The starting design is a 114-residue nanobody with no confidently modelled position on its target, an archaeal ribbon-helix-helix protein of the CopG family.

Target: MQKTAERLVVPVRFSRSEIEKIDKTVERLGLKSRSELIREATEKYIQEAGSLKVIEIRDNVSLQEAKAEILAYLRHHKEAETFDIANDLRLDLDLTVRALKELWEEGKVS

Starting nanobody: QVQLVESGGGLVQVGGSLRLSCVVSGSVSSYYVYGWYRQAPGKRREMVADIYGSGFTDYAGSVKGRFTISRDNAKKTSYLQMNNVKPEDTGVYYCRLFLEPDYWGQGTQVTVSS

Structure prediction before any mutation:
């Protein structure tokens, strides 16, 4: 017996407000269904999760040290996202966000 | 007061190797970024390599695969290993410590001869 790909049903629950956001997004993106959005979002999340690696965060990095490293990093990585910065520099995410906020307030980054 | 002293420059033949050192004196954290820059006569100072406290490194495209930057935090020292050198690598090599303000060494001359 020859079969094409099978699809299974996975029941999930969403709140009313979540469904409203899903429907607005389906319309905005020109998708055909809630199922299409959910499948695409799930594939994207799994792809990104599969590329994650466990990194060891450095201890005892001060805010001023983090700011200096981040500023140097951004000279050559101008389009870096916050997660890229934290990952490459092995910085705590909260510290990275605080350092970026201070650099932005000081006019040193955009 | 932070001071940076480069050493290890000199004359090297094309295809040869040379190792530069940058020793930092004064009160600094062991997690600052070291950079190596170079300036050829009549040209602007250009980035060669950076090494971050995390061990992450950046290289200029022209030296990638030939040069290696490293650091020894206990000795407050950064090294630039220059392999397979080319005539265009000739110039004054400066160590930079990314701080506010930035600190620069006096430079060490590297001359690549054919």
């Amino acid at each position: 017996m020859q079969k094409t790909a099978e699809r299974l049903v996975v029941p999930v629950r969403f709140s009313r407000s979540e469904i409203e956001k899903i429907d607005k997004t389906v319309e905005r993106l020109g998708l055909k269904s809630r199922s299409e959005l959910i499948r695409e979002a799930t594939e994207k999340y799994i792809q990104e999760a599969g590329s994650l690696k466990v990194i060891e965060i450095r201890d005892n990095v001060s805010l001023q040290e983090a700011k200096a490293e981040i500023l140097a990093y951004l000279r050559h990585h101008k389009e870096a996202e916050t997660f890229d910065i934290a990952n490459d520099l092995r910085l705590d995410l909260d510290l990275t966000v605080r350092a970026l906020k201070e650099l932005w307030e000081e006019g040193k980054v955009s | 007061q932070v001071q940076l002293v480069e050493s290890g420059g000199g004359l090297v033949q094309v295809g040869g190797s040379l190792r530069l050192s940058c020793v930092v004196s004064g009160s600094v954290s062991s997690y600052y970024v070291y950079g190596w820059y170079r300036q050829a006569p009549g040209k602007r100072r250009e980035m060669v390599a950076d090494i971050y406290g995390s061990g992450f490194t950046d290289y200029a495209g022209s030296v990638k695969g030939r040069f290696t930057i490293s650091r020894d935090n206990a000795k407050k020292t950064s090294y630039l290993q220059m392999n397979n050198v080319k005539p265009e690598d000739t110039g004054v090599y400066y160590c930079r410590l990314f701080l506010e303000p930035d600190y620069w060494g006096q430079g060490t001359q590297v001359t690549v001869s054919s």

Structures and effects on binding here are all computational judgements of a predicted interface, and none is measured. Numbering runs sequentially along each chain and follows no antibody scheme. Every swap is in the nanobody, and each variant is built on, and compared with, the current lead.

Y52L/F56Y changes two aromatic residues in CDR2, neither with known contacts. The variant scores below the starting design. Trading one ring for a branched side chain and adding a hydroxyl to the other leaves the pose unresolved, so no contact explains the drop.

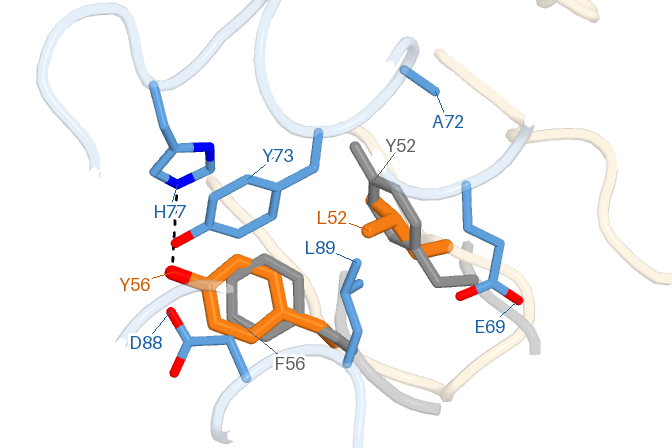
Y52L/F56Y near target Glu69, Tyr73, His77 and Leu89, with old side chains gray, new ones orange and target residues blue. The close-ups each come from a single predicted structure, whose polar contacts are dashed; the text goes by what most predictions agree on, which may be fewer bonds.

Y32S/Y52L removes a tyrosine each from CDR1 and CDR2, again with no known partners. It is predicted to bind worse and remains unplaced. Leu52 is common to both losses but never appears alone, so it is only a suspect.

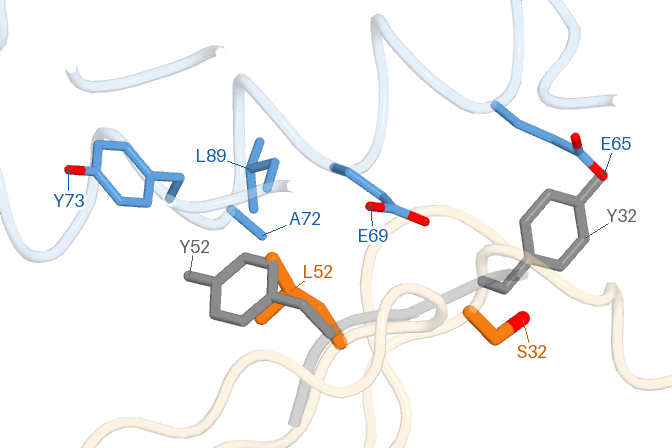
Y32S/Y52L near target Glu65, Glu69, Tyr73 and Leu89.

In Y32N/F56K, the unplaced rings at 32 and 56 become an amide and a positively charged side chain. This also scores below the start. Without a reliable pose, the cause stays open.

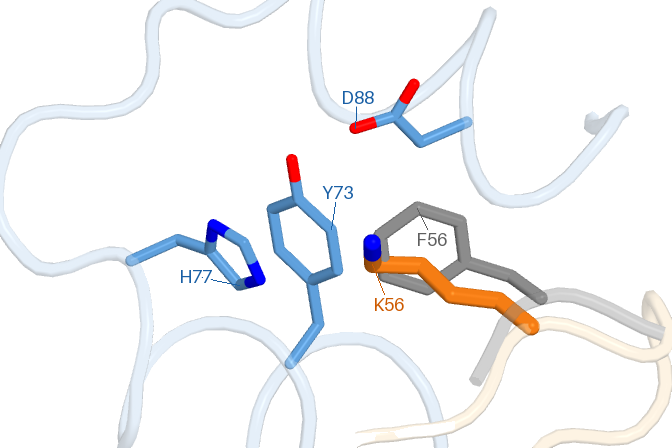
F56K near target Tyr73, His77 and Asp88.

F56Y/D58Y puts tyrosines at two CDR2 positions whose partners are unknown. The variant scores about level with the start, which stays the lead. The extra aromatic surface brings no settled pose.

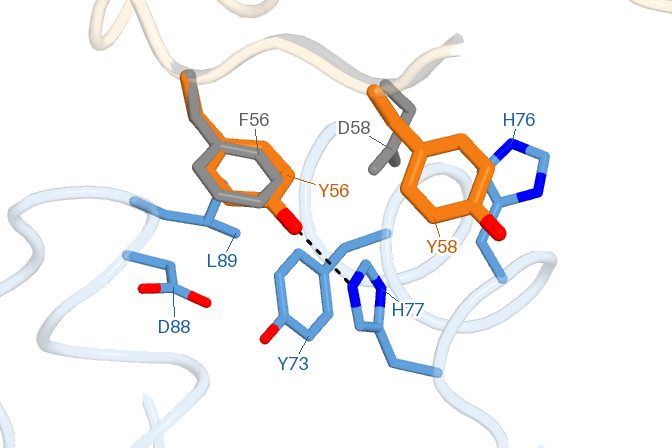
F56Y/D58Y near target Tyr73, His76, His77 and Asp88.

D58A/F98Q removes a CDR2 charge and a CDR3 ring, neither yet located against the target. Predicted binding is worse. The model still cannot place the nanobody, so neither swap can be singled out.

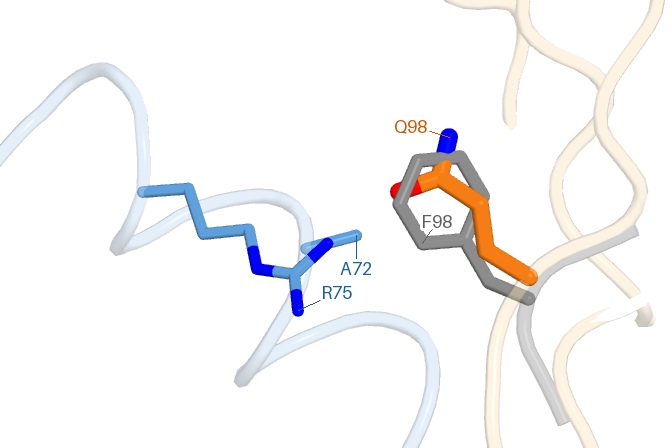
F98Q near target Ala72 and Arg75.

Y31S/Y52F shrinks a CDR1 tyrosine and strips the hydroxyl from one in CDR2, both without assigned contacts. The variant scores above the start and becomes the current lead, with a defined pose. Ser31 hydrogen-bonds to the target's Arg58 and rests against its Val61 and Glu65. Phe52 lies on the target's helical Glu69, Ala72, Tyr73 and Leu89. A small polar residue plausibly fits the first site and a nonpolar ring the largely hydrophobic second, though the credit cannot be divided.

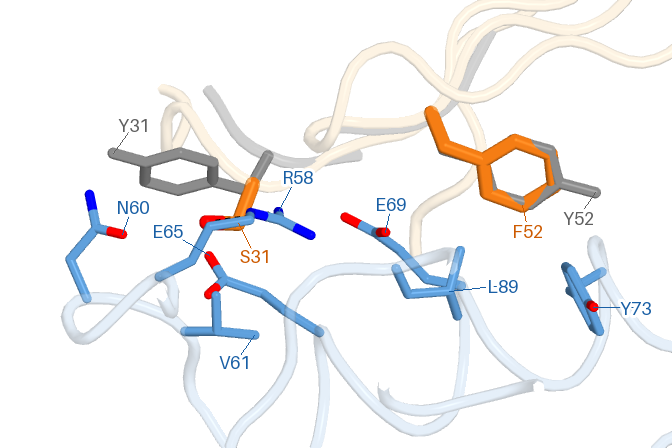
Y31S/Y52F near target Arg58, Val61, Glu65, Glu69, Tyr73 and Leu89.

S31Y/S54W enlarges two serines. Ser31 holds the target's Arg58, while Ser54 in CDR2 hydrogen-bonds to the backbone of target Asp88, nestles against Leu89 and Arg90, and bonds to Arg90 through its own backbone. The variant scores far below the lead, and the pose dissolves. Large rings probably cannot fit where the serines approach so closely.

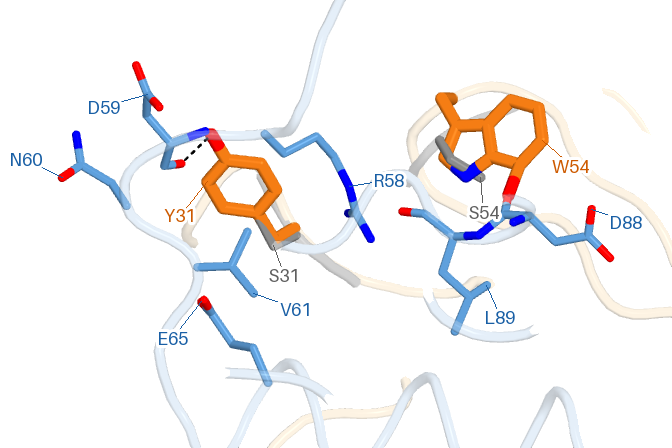
S31Y/S54W near target Arg58, Val61, Glu65, Asp88 and Leu89.

E100F alone replaces a CDR3 glutamate that has no stable partner. It is predicted to bind worse, and the pose becomes uncertain. No lost glutamate contact accounts for this, but the swap by itself clearly does not help this lead.

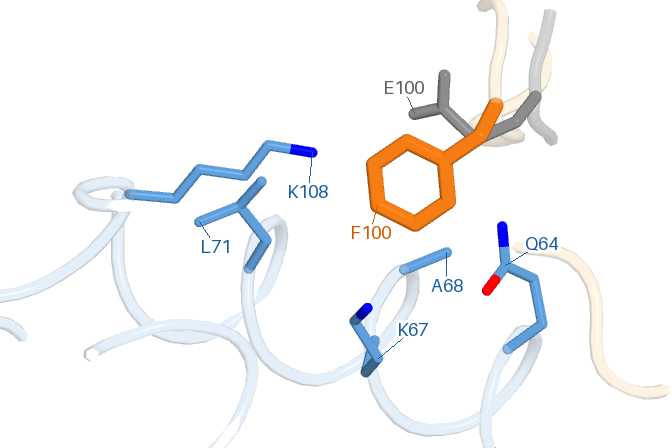
E100F near target Gln64, Ala68, Leu71 and Lys108.

V28I/Y32A alters CDR1, where Val28 makes no lasting contact and Tyr32 only grazes the target's Glu69. This variant scores above the lead and replaces it. Neither new residue holds the target, but the backbone of the nanobody's Gly53 gains a hydrogen bond to Glu69. The benefit seems indirect, perhaps from the loops settling differently once the bulky ring is gone.

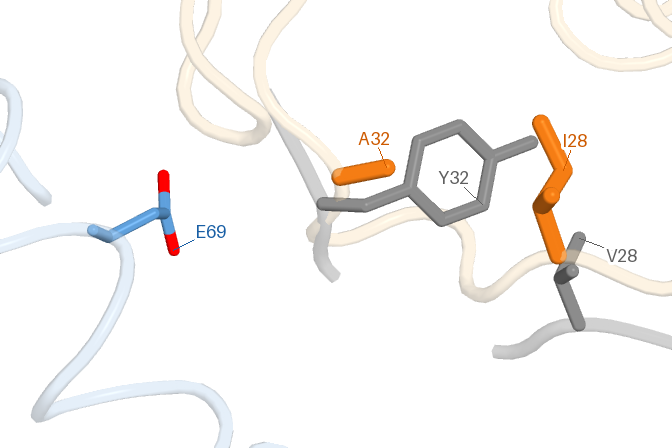
V28I/Y32A with target Glu69.

Y34M/E100F changes Tyr34 in CDR1, which has no regular target contact, and Glu100, which now brushes the target's Leu71 and Lys108. Predicted binding is far worse. Met34 stays out of contact and Phe100 meets target Ala68, while Glu69 loses its bond to the nanobody's Gly53 and gains one to Ser31. Tyr34 may support the loops from within, but these contacts do not explain so large a fall.

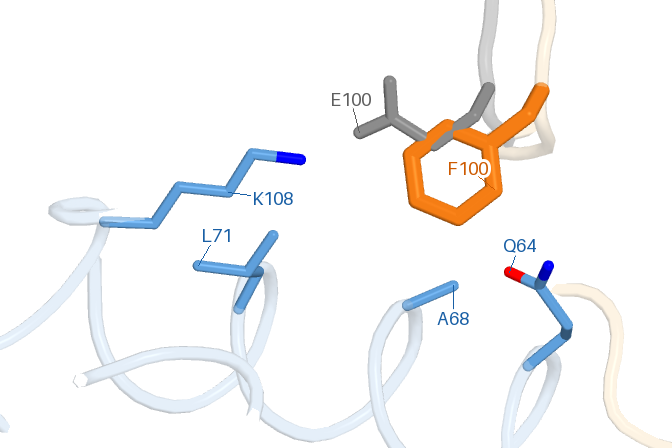
E100F near target Gln64, Ala68, Leu71 and Lys108.

V33I/E100F pairs the same Glu100 swap with a larger residue at CDR1's Val33, which sits against the target's Glu69 and Ala72. The variant lands far below the lead. Ile33 keeps only Glu69, and Phe100 reaches target Glu65 and Ala68. Glu69 again switches its hydrogen bond from Gly53 to Ser31, and the nanobody's Phe98 leaves target Arg75. The ring's new packing may come at the cost of fit elsewhere.

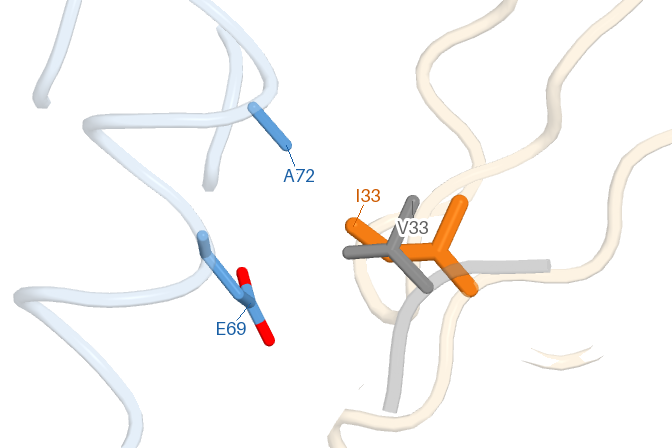
V33I near target Glu69 and Ala72.

E100F/P101D replaces the lightly touching Glu100 together with its neighbour Pro101, which has no steady partner. The pair is predicted to bind better and becomes the current lead. Phe100 now lies along the target's Gln64, Glu65 and Ala68, and the nanobody's Leu99 settles onto Glu65, Ala68 and Glu69, while Val33 loosens its hold. Asp101 makes no lasting contact. Since Phe100 has scored poorly whenever Pro101 was present, removing the rigid proline plausibly lets CDR3 lie against the helix, where Ala68's small side chain leaves room for large hydrophobic groups.

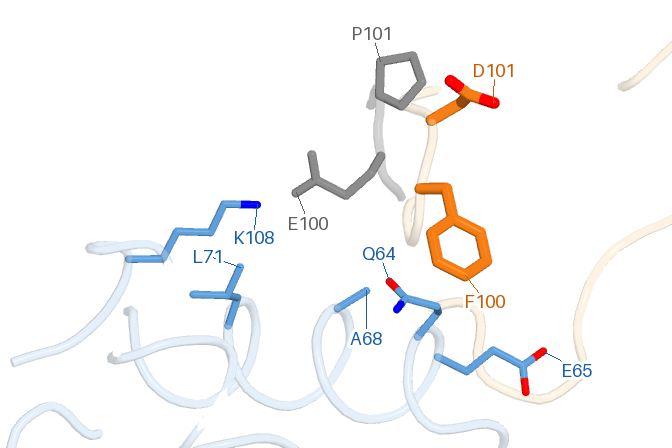
E100F/P101D near target Gln64, Glu65, Ala68, Leu71 and Lys108.

D58S/L99G trims the nanobody's Asp58, which hydrogen-bonds to and lies against target His77, and Leu99, which covers the helix around Ala68. It scores far below the lead. Ser58 keeps the hydrogen bond but loses the packing, and Gly99 scarcely reaches Ala68. A new bond from the nanobody's Asp50 to target His76 does not compensate. Lost side-chain packing is the likely cost, perhaps mostly the leucine's.

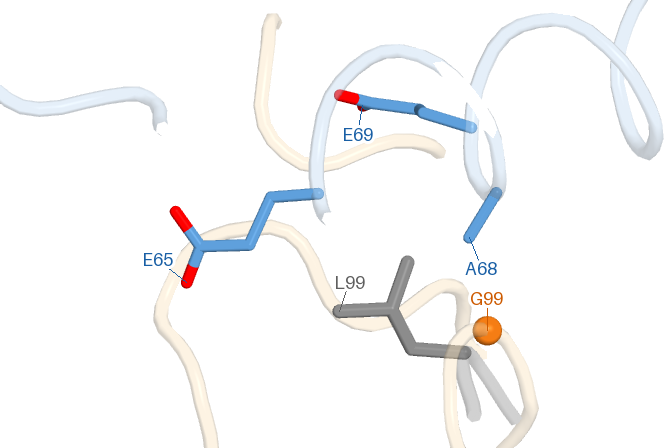
L99G near target Glu65, Ala68 and Glu69.

S54D/F56Y changes Ser54, bonded at the target's Asp88 and Arg90, and Phe56, which rests on its Tyr73, His77 and Asp88. The variant is predicted to bind far worse and has no dependable pose. Asp54 would bring a negative charge close to Asp88, and Tyr56 would add a hydroxyl to a packed site. The earlier level result with Tyr56 cannot clear it, because that design had no pose to lose.

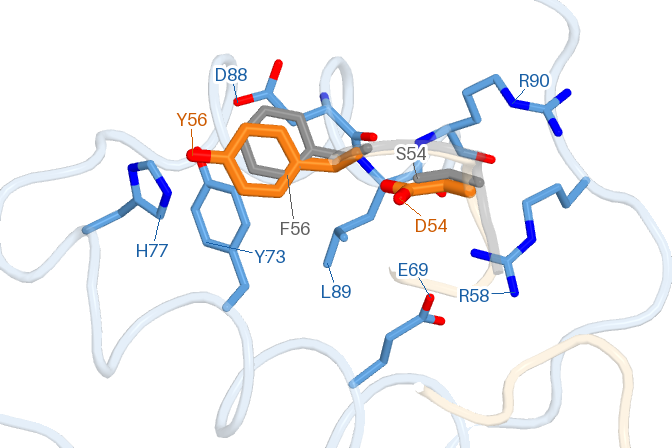
S54D/F56Y laid onto the earlier design's pose, near target Tyr73, His77, Asp88, Leu89 and Arg90.

V33I by itself adds a carbon to Val33, now only skimming the target's Glu69 and Ala72. It scores above the lead and is carried forward. Ile33 touches the same residues just as lightly. Ser31 gains packing on Glu69, while Phe52 and Gly53 lose their contacts with it and Phe98 leaves Ala72. These shifts offer no clear explanation. The same swap belonged to a much poorer variant when Pro101 was present, so its value may depend on CDR3.

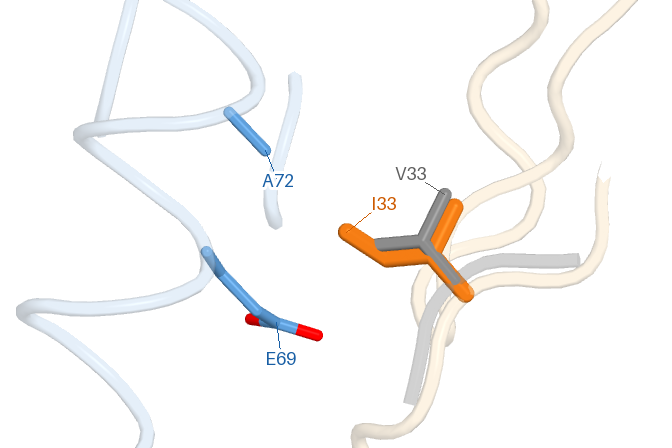
V33I beside target Glu69 and Ala72.

F52V/F100Y alters two phenylalanines, Phe52 on the target's Ala72, Tyr73 and Leu89, and Phe100 on its Gln64, Glu65 and Ala68. The result falls far below the lead, with no trustworthy pose. Valine is probably too short to cover the hydrophobic patch, in keeping with the earlier Leu52 results, though the added hydroxyl at 100 may also contribute.

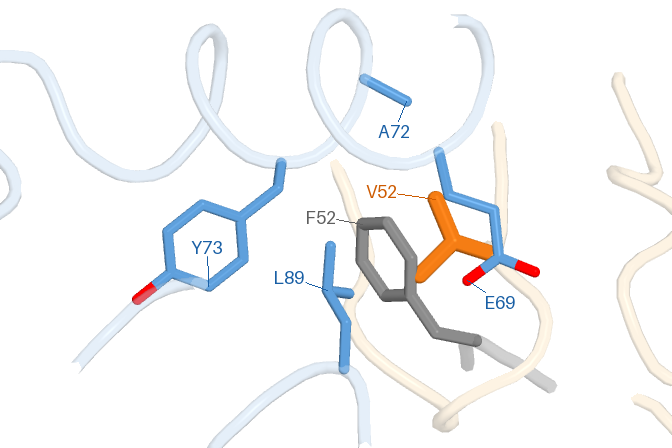
F52V near target Glu69, Ala72, Tyr73 and Leu89.

The best design overall carries V28I/Y31S/Y32A/V33I/Y52F/E100F/P101D. It is predicted to bind far better than the start, with moderate confidence in the modelled interface.

Final nanobody: QVQLVESGGGLVQVGGSLRLSCVVSGSISSSAIYGWYRQAPGKRREMVADIFGSGFTDYAGSVKGRFTISRDNAKKTSYLQMNNVKPEDTGVYYCRLFLFDDYWGQGTQVTVSS

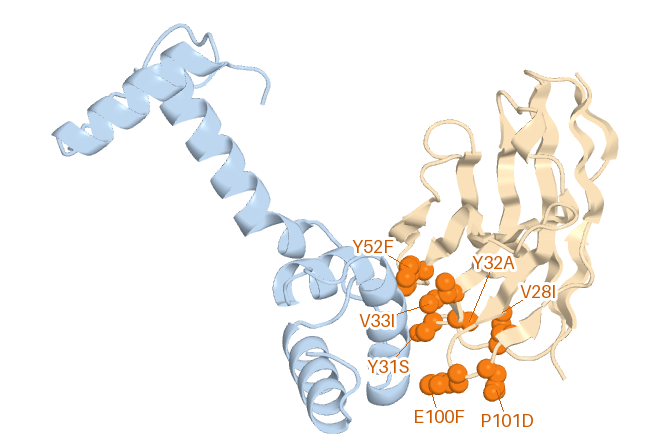
The whole final complex, with the target pale blue, the nanobody pale orange and side chains that differ from the start as orange spheres.

For this target, the predictions favor hydrophobic packing along its helices, bordered by small hydrogen-bonding residues. In CDR2, they favor Phe52 on the target's Ala72, Tyr73 and Leu89, and Phe56 on its Tyr73, His77 and Asp88. Beside these rings, a small, neutral Ser54 meets the target's Asp88 and Arg90, and the nanobody's Asp58 bonds to His77. In CDR3, Leu99 and Phe100 cover the helix around target Ala68, provided Pro101 gives way, here to aspartate. In CDR1, Ser31 bonds to target Arg58 and Ser29, never varied, to Glu65, while Ile28, Ala32 and Ile33 seem to help indirectly.

The predictions argue against bulk at 31 or 54, negative charge at 54, smaller aliphatic residues at 52, glycine at 99, and Phe100 next to Pro101. Leaving Tyr34 and both Phe56 and Phe100 of the final design untouched is also the safer choice. Most of these cautions come from paired swaps, so they apply more firmly to the combinations than to any single residue.